# An antibody against the helices and loop of an aminotransferase-fold enzyme

The surface covered by this antibody Fv was made of two helices, the loop leading out of the first, and the neighbouring strands. It belonged to a pyridoxal phosphate-dependent enzyme of the aminotransferase class III fold from Gammaproteobacteria.

The target sequence, possibly one domain of the enzyme: ANIKRIEQQLSQYLTPLSQLDYVADVRVLGAIGVVELTFNVDMKTLQQQFVDRGIWIRPFGKLVYVMPPYVITQQKLSDLLEQLVDVVKTLQGAH

The starting antibody: VH: QVQLQQPGSELVRPGASVKLSCKASGYTIINLLIHWVKQRPGQGLEWIGNIRPVKDKTNYNEKFKRKATLTVDTSSNTAYMELSSLTSEDSAVYFCTVLSRDYWGQGTSVTVSS VL: DVVMTQTPLSLPVSLGDQASISCRSSQSFLYSYALSFFHWYLQKPGQSPKLLIYKASELASGVPDRFSGSGSGTDFTLKISRVEAEDLGVYFCSQSLKNPITFGGGTKLEIK

Predicted complex (target, then binder):
Amino acid sequence: ANIKRIEQQLSQYLTPLSQLDYVADVRVLGAIGVVELTFNVDMKTLQQQFVDRGIWIRPFGKLVYVMPPYVITQQKLSDLLEQLVDVVKTLQGAH
Amino acid sequence: QVQLQQPGSELVRPGASVKLSCKASGYTIINLLIHWVKQRPGQGLEWIGNIRPVKDKTNYNEKFKRKATLTVDTSSNTAYMELSSLTSEDSAVYFCTVLSRDYWGQGTSVTVSS
Amino acid sequence: DVVMTQTPLSLPVSLGDQASISCRSSQSFLYSYALSFFHWYLQKPGQSPKLLIYKASELASGVPDRFSGSGSGTDFTLKISRVEAEDLGVYFCSQSLKNPITFGGGTKLEIK
């Protein structure tokens, strides 16, 4: 039940990112979201932006993994995902 | 800056097919998300679909899924849309566009006439 | 499909008038991230559409500040404080939050 809610929230927030040029794909399975970019992630710069916003994610190559804890509340997950979307959208200006 | 070059017009007969081109310059097309939009006089804009060449992925508006086929030739940096089984309802201007960057071709006017 | 309904369909004005165009969406843009996928375009005669306003209220590059956009939820408004000749054309709202991408039916801004 909690996993299904998290999956629905991940899909709602992440899927529209596929409309961005530099987002090659978005995949959601259970409580795991993956945003695939068209370029390699600058781990140091991107991680600092997420730390500055209090978001914990794991970049790897072109992939940005989002793995919220199963106990995360609906509101906290929404807040996290809004901040993640903001960070991903700032990457457009870098290109 | 990306430029999208489309031929100005195509005159075709009913029942035939036409393949419309959209040549990108200033950027490699494999890294773009190319959309196609139909505009009939007085009917506004209709999204046909898009293609993401880096993933070889297409998305179609269900209304156009049996009408349009989207492809890309990366060696010529050109996107294509083929329209099949043409009728008078297909007479329109067809734009290719990279919506996220606001780059639009000038449109191809397709006229389906006996 | 998300239906985008514009009013009015035709808006005759005199130069210098204020103009207002409404767009109603069949689905709500309740969360701030969703507004990133609501846009206004202007299509001048004989030209391709051009982005005018993005994120519901942000002016595209080169767009004069007599244009403004506002709205949330299902109701959005574009305003022109003083219409100039270069503003004439057809205005479209659009959403790219859900496929298929959809456009409003258009509002033709014209001199009366």
């Amino acid at each position: 039940a909690n996993i299904k809610r998290i999956e629905q929230q991940l899909s709602q927030y992440l899927t529209p990112l596929s409309q961005l040029d530099y987002v090659a794909d978005v995949r959601v399975l259970g409580a795991i979201g993956v945003v695939e970019l068209t370029f390699n992630v600058d781990m140091k710069t991107l991680q600092q932006q997420f730390v500055d916003r209090g978001i914990w994610i794991r970049p790897f190559g072109k992939l940005v993994y989002v793995m919220p804890p199963y106990v995360i509340t609906q509101q906290k997950l929404s807040d996290l995902l809004e901040q993640l979307v903001d960070v991903v959208k700032t990457l457009q200006g870098a290109h | 800056q990306v430029q999208l070059q489309q031929p100005g017009s195509e005159l075709v007969r009913p029942g035939a097919s036409v393949k419309l081109s959209c040549k990108a310059s200033g950027y490699t097309i494999i890294n773009l998300l190319i959309h196609w939009v139909k505009q009939r006089p007085g009917q506004g804009l209709e999204w046909i679909g898009n293609i993401r060449p880096v993933k070889d992925k297409t998305n179609y508006n269900e209304k156009f899924k049996r009408k349009a086929t989207l492809t890309v030739d990366t060696s010529s940096n050109t996107a294509y849309m083929e329209l099949s089984s043409l009728t008078s309802e297909d007479s329109a201007v067809y734009f290719c566009t990279v919506l996220s960057r606001d780059y639009w071709g000038q449109g191809t006017s397709v006229t389906v006439s006996s | 499909d998300v239906v985008m309904t514009q009013t009015p369909l035709s808006l005759p004005v005199s130069l210098g008038d204020q103009a207002s165009i409404s767009c109603r969406s069949s689905q709500s843009f309740l969360y701030s991230y969703a507004l990133s996928f609501f846009h206004w375009y202007l299509q001048k005669p004989g030209q391709s559409p051009k982005l005018l306003i993005y994120k519901a209220s942000e002016l595209a590059s080169g767009v004069p500040d007599r244009f403004s956009g506002s709205g949330s939820g299902t109701d959005f408004t574009l305003k022109i404080s003083r219409v100039e000749a270069e503003d004439l054309g057809v205005y479209f709202c659009s959403q790219s939050l859900k496929n298929p991408i959809t456009f409003g039916g258009g509002t033709k801004l014209e001199i009366k």

Everything said here about structures and binding came from computational prediction, not measurement. In each round, a script made one swap in the working design, the best one so far. Numbering runs sequentially along each chain, without an antibody scheme. Antibody residues are labelled VH or VL, and unlabelled ones belong to the target.

## The VL loops and the two helices

Round 1 made the swap VL Y31Q in CDR-L1, where the tyrosine had rested against Gln12 in the target's first helix. The swap was predicted to strengthen binding and entered the working design. The glutamine formed hydrogen bonds with Gln12 and Tyr13. VL Tyr33 lost its bond to the Gln12 backbone, while VH gained contacts with Asp21 and Thr38. A flexible amide probably suited this polar spot better than a ring.

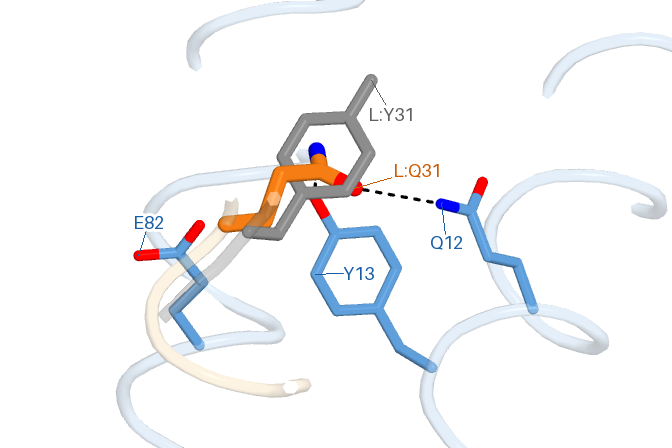
VL Y31Q beside Gln12, Tyr13 and Glu82, with the old side chain in gray, the new one in orange and target residues in blue. Throughout, dashed lines are the polar contacts of just the one model drawn; the text follows the consensus of the predictions, so the two can differ.

Round 2 tried VL Y33K. This tyrosine had spanned both helices, hydrogen bonding to Gln12 and lying against Gln12, Tyr13 and Val85. Computed binding went down sharply, and the tyrosine stayed. The lysine lay along Glu82, Val85 and Asp86 and formed a salt bridge with Asp86, but it no longer reached the first helix. The charge pair apparently could not replace a broad ring touching both.

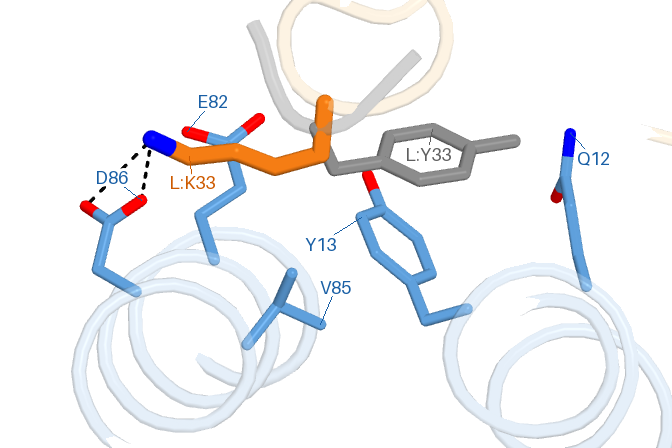
VL Y33K with target residues Gln12, Tyr13, Glu82, Val85 and Asp86.

In round 3, VL L97R replaced a CDR-L3 leucine that sat against Pro16. The variant was predicted to bind worse and was dropped. Arginine still touched the proline, but hydrogen bonds from VL Gln31 to Tyr13 and from the VL Ser96 backbone to Gln19 disappeared. Proline's nonpolar ring offers a charge no partner, and the longer side chain may have disturbed its neighbours.

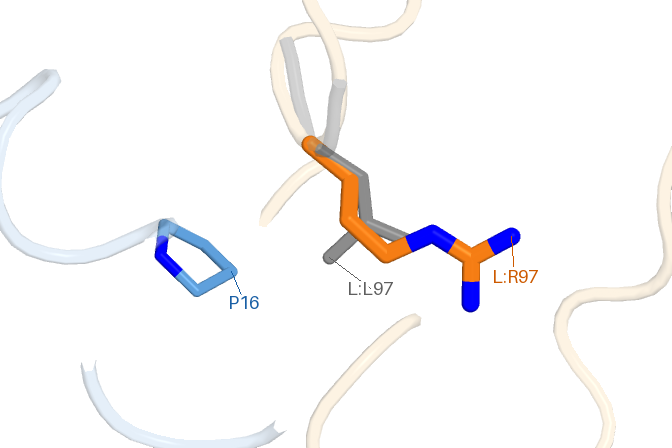
VL L97R next to the target's Pro16.

## Around the Asp21 loop and the first helix

Round 4 tested VH N31K in CDR-H1, where the asparagine touched Thr38. Computed binding was essentially unchanged, so the working design kept asparagine. The lysine only grazed Asp21 and Thr38, and VL Ile101 gained a contact with Gln19. The new charge formed no salt bridge, which may be why it brought no benefit.

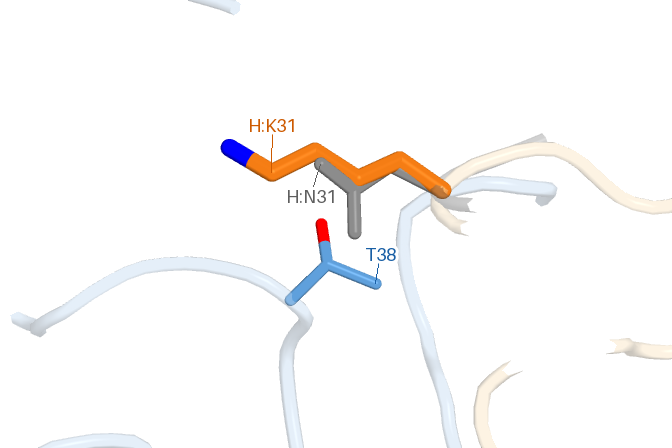
VH N31K near the target's Thr38.

Round 5 brought VH R52K in CDR-H2. The arginine had hydrogen bonded to the backbone of Ser18, Leu20, Asp21, Val23 and Ala24, while pressing against Asp21 and Ala24. This swap was predicted to weaken binding and was set aside. Lysine kept the bonds to Ser18, Leu20 and Val23 but lost the others, although VH Lys57 gained a salt bridge with Asp25. A compact amino group probably could not span the loop's carbonyls as arginine's wide guanidinium did.

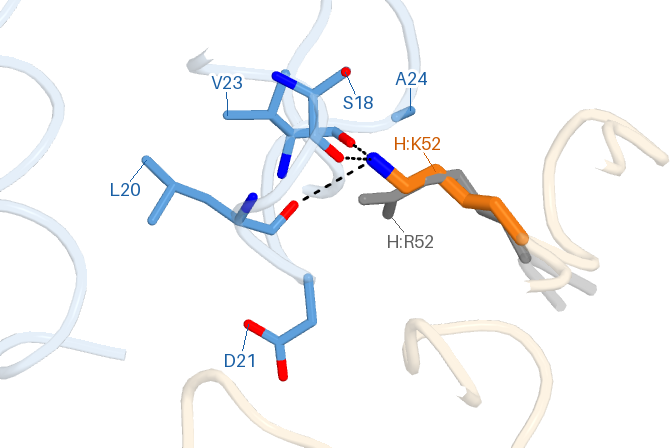
VH R52K with target residues Ser18, Leu20, Asp21, Val23 and Ala24.

Round 6 returned to the leucine against Pro16 with VL L97T. Computed binding went down, and leucine was retained. The shorter threonine hardly reached the proline, and the VL Ser96 backbone bond to Gln19 was lost. Together with the arginine result, this suggested a need for a medium-sized nonpolar side chain.

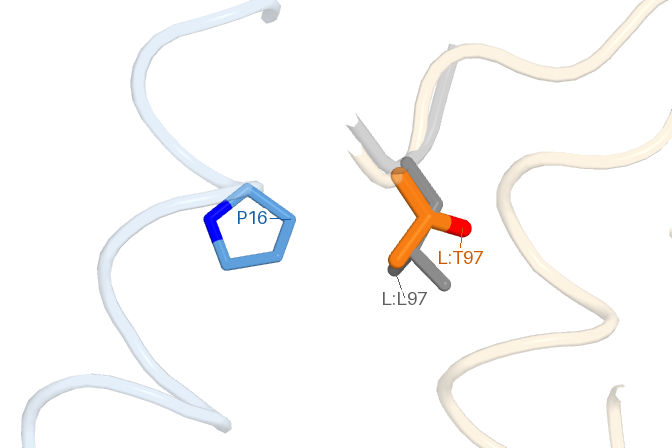
VL L97T beside the target's Pro16.

In round 7, VH R101K changed a CDR-H3 arginine that formed a salt bridge with Asp21, leaned on Asp21 and Gln92, and hydrogen bonded to the His95 backbone. The variant was predicted to bind much worse and was discarded. Lysine preserved the salt bridge but lost Gln92 and His95, while VH Leu33 and VH Val98 came away from Asp21. Beyond supplying charge, arginine seemed to tie the loop to the target's C-terminal end.

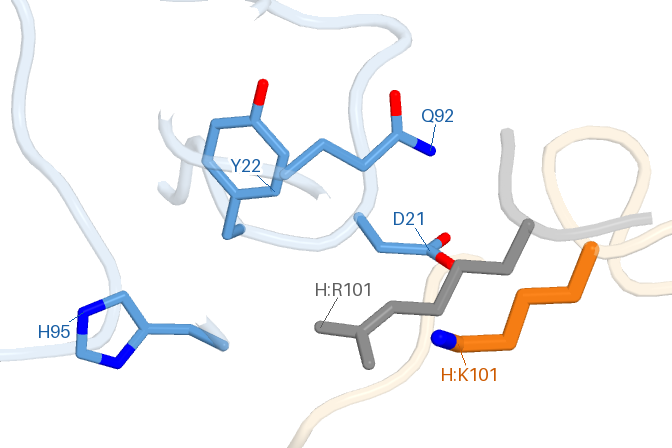
VH R101K with target residues Asp21, Tyr22, Gln92 and His95.

Round 8 made VL N99Q, lengthening a CDR-L3 side chain that hydrogen bonded to Gln19. The change was predicted to weaken binding and was not kept. Glutamine merely brushed Gln19, and the VL Ser96 backbone bond to that residue went too. The extra methylene probably carried the amide out of bonding position.

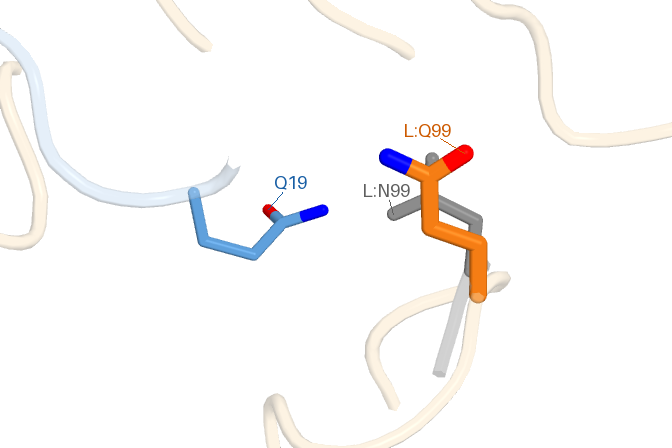
VL N99Q next to the target's Gln19.

## VH at the target's tail and loop backbone

Round 9 tried VH Y27D in CDR-H1, where the tyrosine lay against His95 and hydrogen bonded to its backbone. Computed binding fell, so the working design stood. Aspartate made no lasting contact with the target, presumably because it was too short to cross the gap.

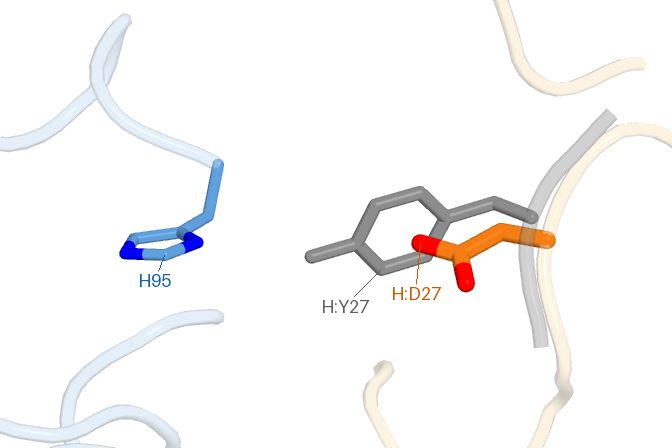
VH Y27D with the target's His95.

Round 10 changed the same His95-contacting tyrosine with VH Y27F, removing only its hydroxyl. This variant was also predicted to bind worse and was dropped. Phenylalanine found no steady partner, and VH contacts with Leu20 and Asp21 were lost, although others appeared elsewhere. The hydroxyl's hydrogen bond may have been what held the ring against the tail.

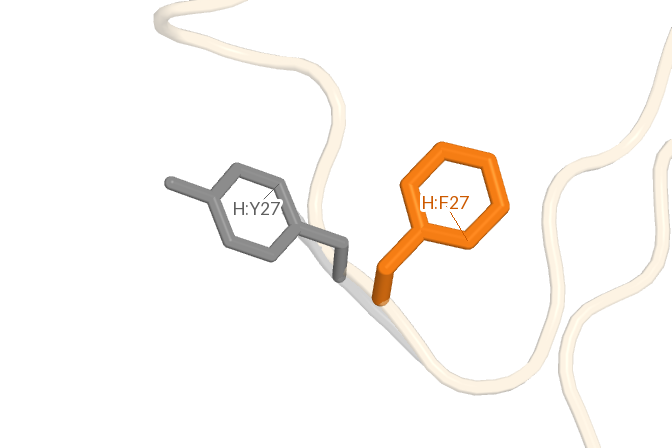
VH Y27F, with the old binder laid onto the new pose and no target residue close enough to draw.

In round 11, VH R52T replaced the arginine that bonded along the backbone between Ser18 and Ala24. Computed binding went down steeply, and the swap was rejected. The antibody could not be placed on the target with confidence, so no new contacts could be read. Threonine likely lacked the reach and charge that had let lysine preserve part of the network.

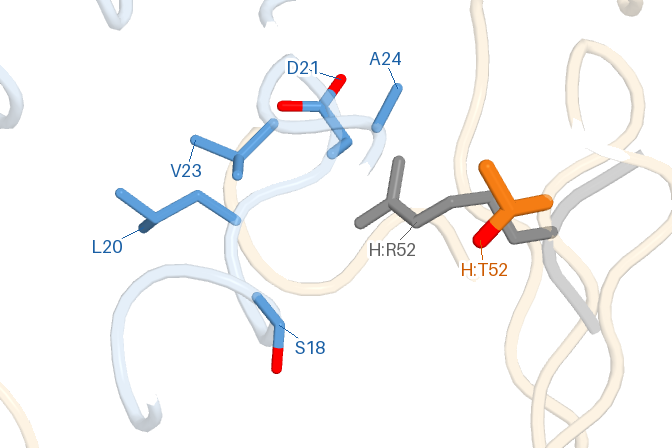
VH R52T with target residues Ser18, Leu20, Asp21, Val23 and Ala24.

## Gln19, Asp21 and the flanking helices

Round 12 made VL S96Y in CDR-L3, where the serine bonded to Gln19 through its own backbone. The variant was predicted to bind better and became the working design. Tyrosine kept that bond, and VL Tyr33 gained packing and a backbone hydrogen bond with Glu82. The new ring's own contacts did not explain the gain, though it may have helped position CDR-L1.

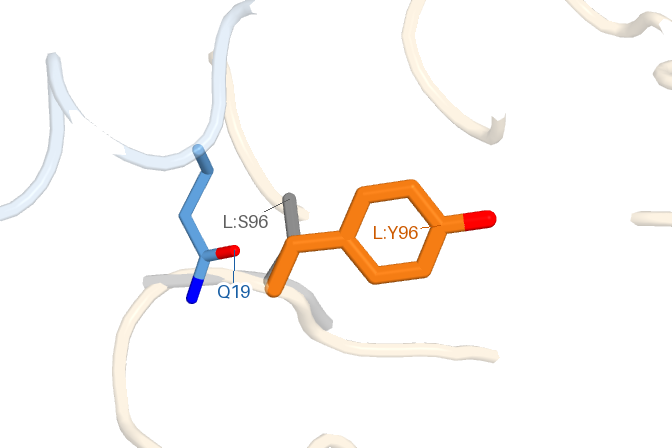
VL S96Y beside the target's Gln19.

Round 13 repeated VH R101K on this new background, where the arginine still paired with Asp21 and bonded to the His95 backbone. Again it was predicted to weaken binding greatly, and arginine stayed. Lysine held only the salt bridge, and VH Arg52 lost its bond to the Ala24 backbone. The repeat supported the idea that arginine's shape and reach mattered here.

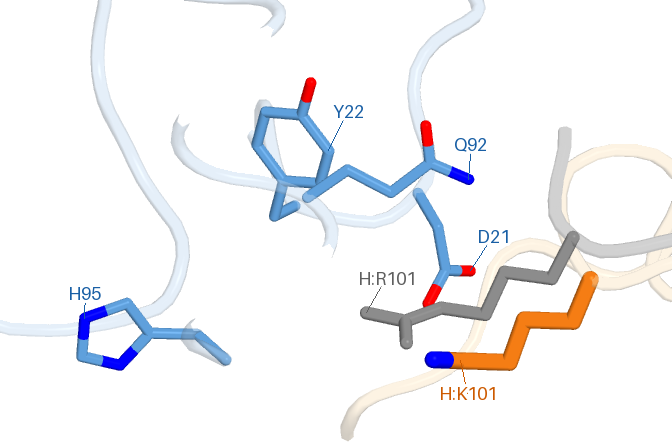
VH R101K among target residues Asp21, Tyr22, Gln92 and His95.

Round 14 tested VL Y33S. The tyrosine now touched Gln12, Tyr13, Glu82 and Val85, with hydrogen bonds to Gln12 and, through its backbone, Glu82. Computed binding went down, and the swap was left behind. Serine added a side-chain bond to Glu82 and still touched Val85, but gave up Gln12 and Tyr13. As with lysine, losing the first helix was the likely cost.

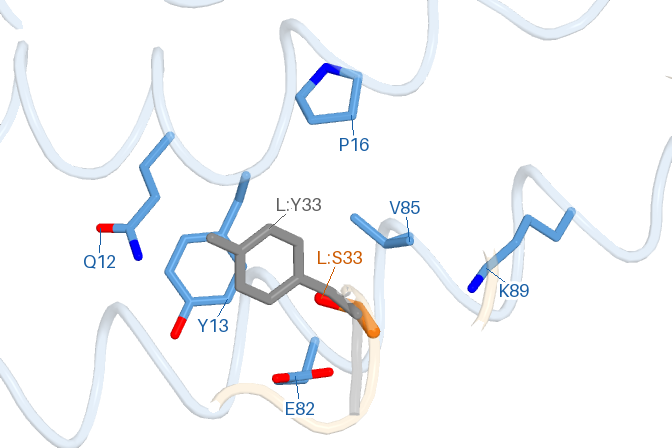
VL Y33S with target residues Gln12, Tyr13, Pro16, Glu82, Val85 and Lys89.

In round 15, VH H35K replaced a CDR-H1 histidine that only skimmed Gln19. This was predicted to strengthen binding and was carried forward. The lysine hydrogen bonded to Gln19, while VH Arg52 lost its packing against Asp21 but kept its backbone bonds. The longer, flexible side chain probably delivered a donor where histidine had fallen short.

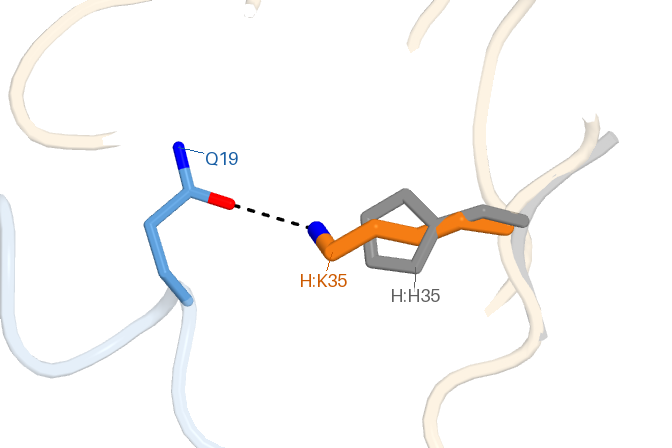
VH H35K next to the target's Gln19.

## The edges at Lys89 and Thr38

Round 16 tried VL S36K in CDR-L1. The serine had nestled against Lys89 and bonded to it through its own backbone. The variant was predicted to bind far worse, so serine remained. Lysine kept the backbone bond and added a salt bridge with Asp86, but VL Gln31, VL Ser32 and VL Tyr33 lost hydrogen bonds to Tyr13, Glu82 and Gln12, respectively. A long positive side chain beside Lys89 may have shifted CDR-L1.

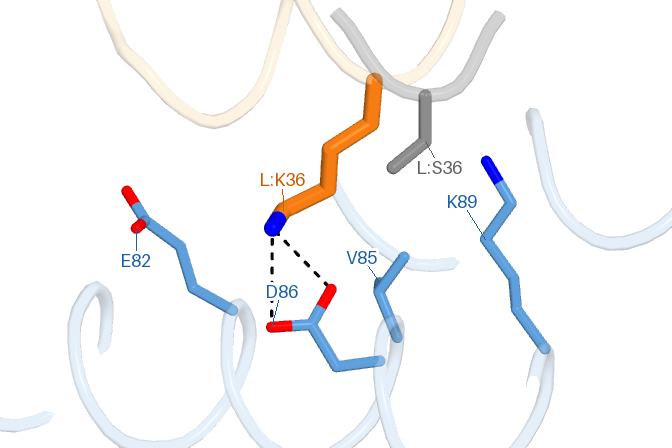
VL S36K with target residues Glu82, Val85, Asp86 and Lys89.

Round 17 revisited VH N31K, with the asparagine still resting on Thr38. Computed binding stayed about level, and the swap was not adopted. Lysine again made only glancing contact with Asp21 and Thr38, suggesting that this position contributed little.

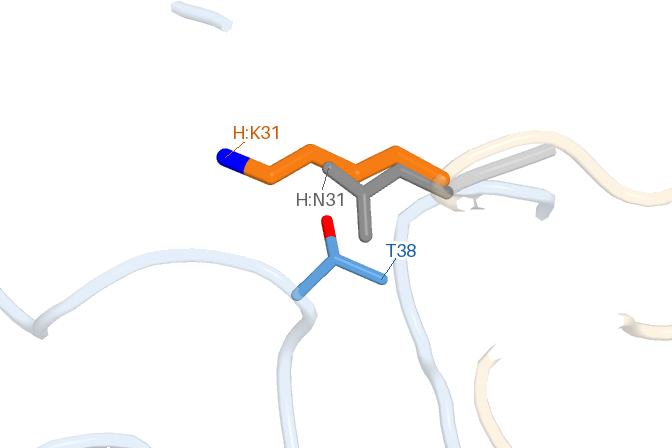
VH N31K beside the target's Thr38.

## The whole interface

The best design combined VL Y31Q, VL S96Y and VH H35K. It was predicted to bind much better than the starting antibody, with moderate confidence in the modelled interface.

Its sequence: VH: QVQLQQPGSELVRPGASVKLSCKASGYTIINLLIKWVKQRPGQGLEWIGNIRPVKDKTNYNEKFKRKATLTVDTSSNTAYMELSSLTSEDSAVYFCTVLSRDYWGQGTSVTVSS VL: DVVMTQTPLSLPVSLGDQASISCRSSQSFLQSYALSFFHWYLQKPGQSPKLLIYKASELASGVPDRFSGSGSGTDFTLKISRVEAEDLGVYFCSQYLKNPITFGGGTKLEIK

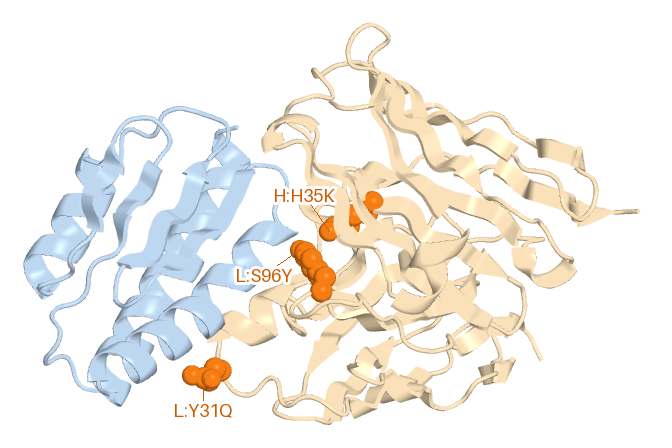
The final complex, with the target in pale blue, the antibody in pale orange and the side chains changed by VL Y31Q, VL S96Y and VH H35K as orange spheres.

At the target's Asp21 loop, the predictions favored arginines: VH Arg52 to bond along the backbone, and VH Arg101 to pair with Asp21 while reaching His95. They favored tyrosine at VL 33 to span the helices, at VH 27 to meet the tail, and, for less clear reasons, at VL 96. Pro16 was best served by nonpolar VL Leu97. The first helix's polar side chains preferred hydrogen-bonding partners of matching length, with VL Gln31 for Tyr13, and VH Lys35 and VL Asn99 for Gln19. Beside Lys89, small VL Ser36 was preferred to lysine.

The predictions argued against replacing either arginine, even with lysine, against trimming the tyrosines at VL 33 and VH 27, and against trading CDR-L1's contacts with the first helix for a salt bridge to Asp86.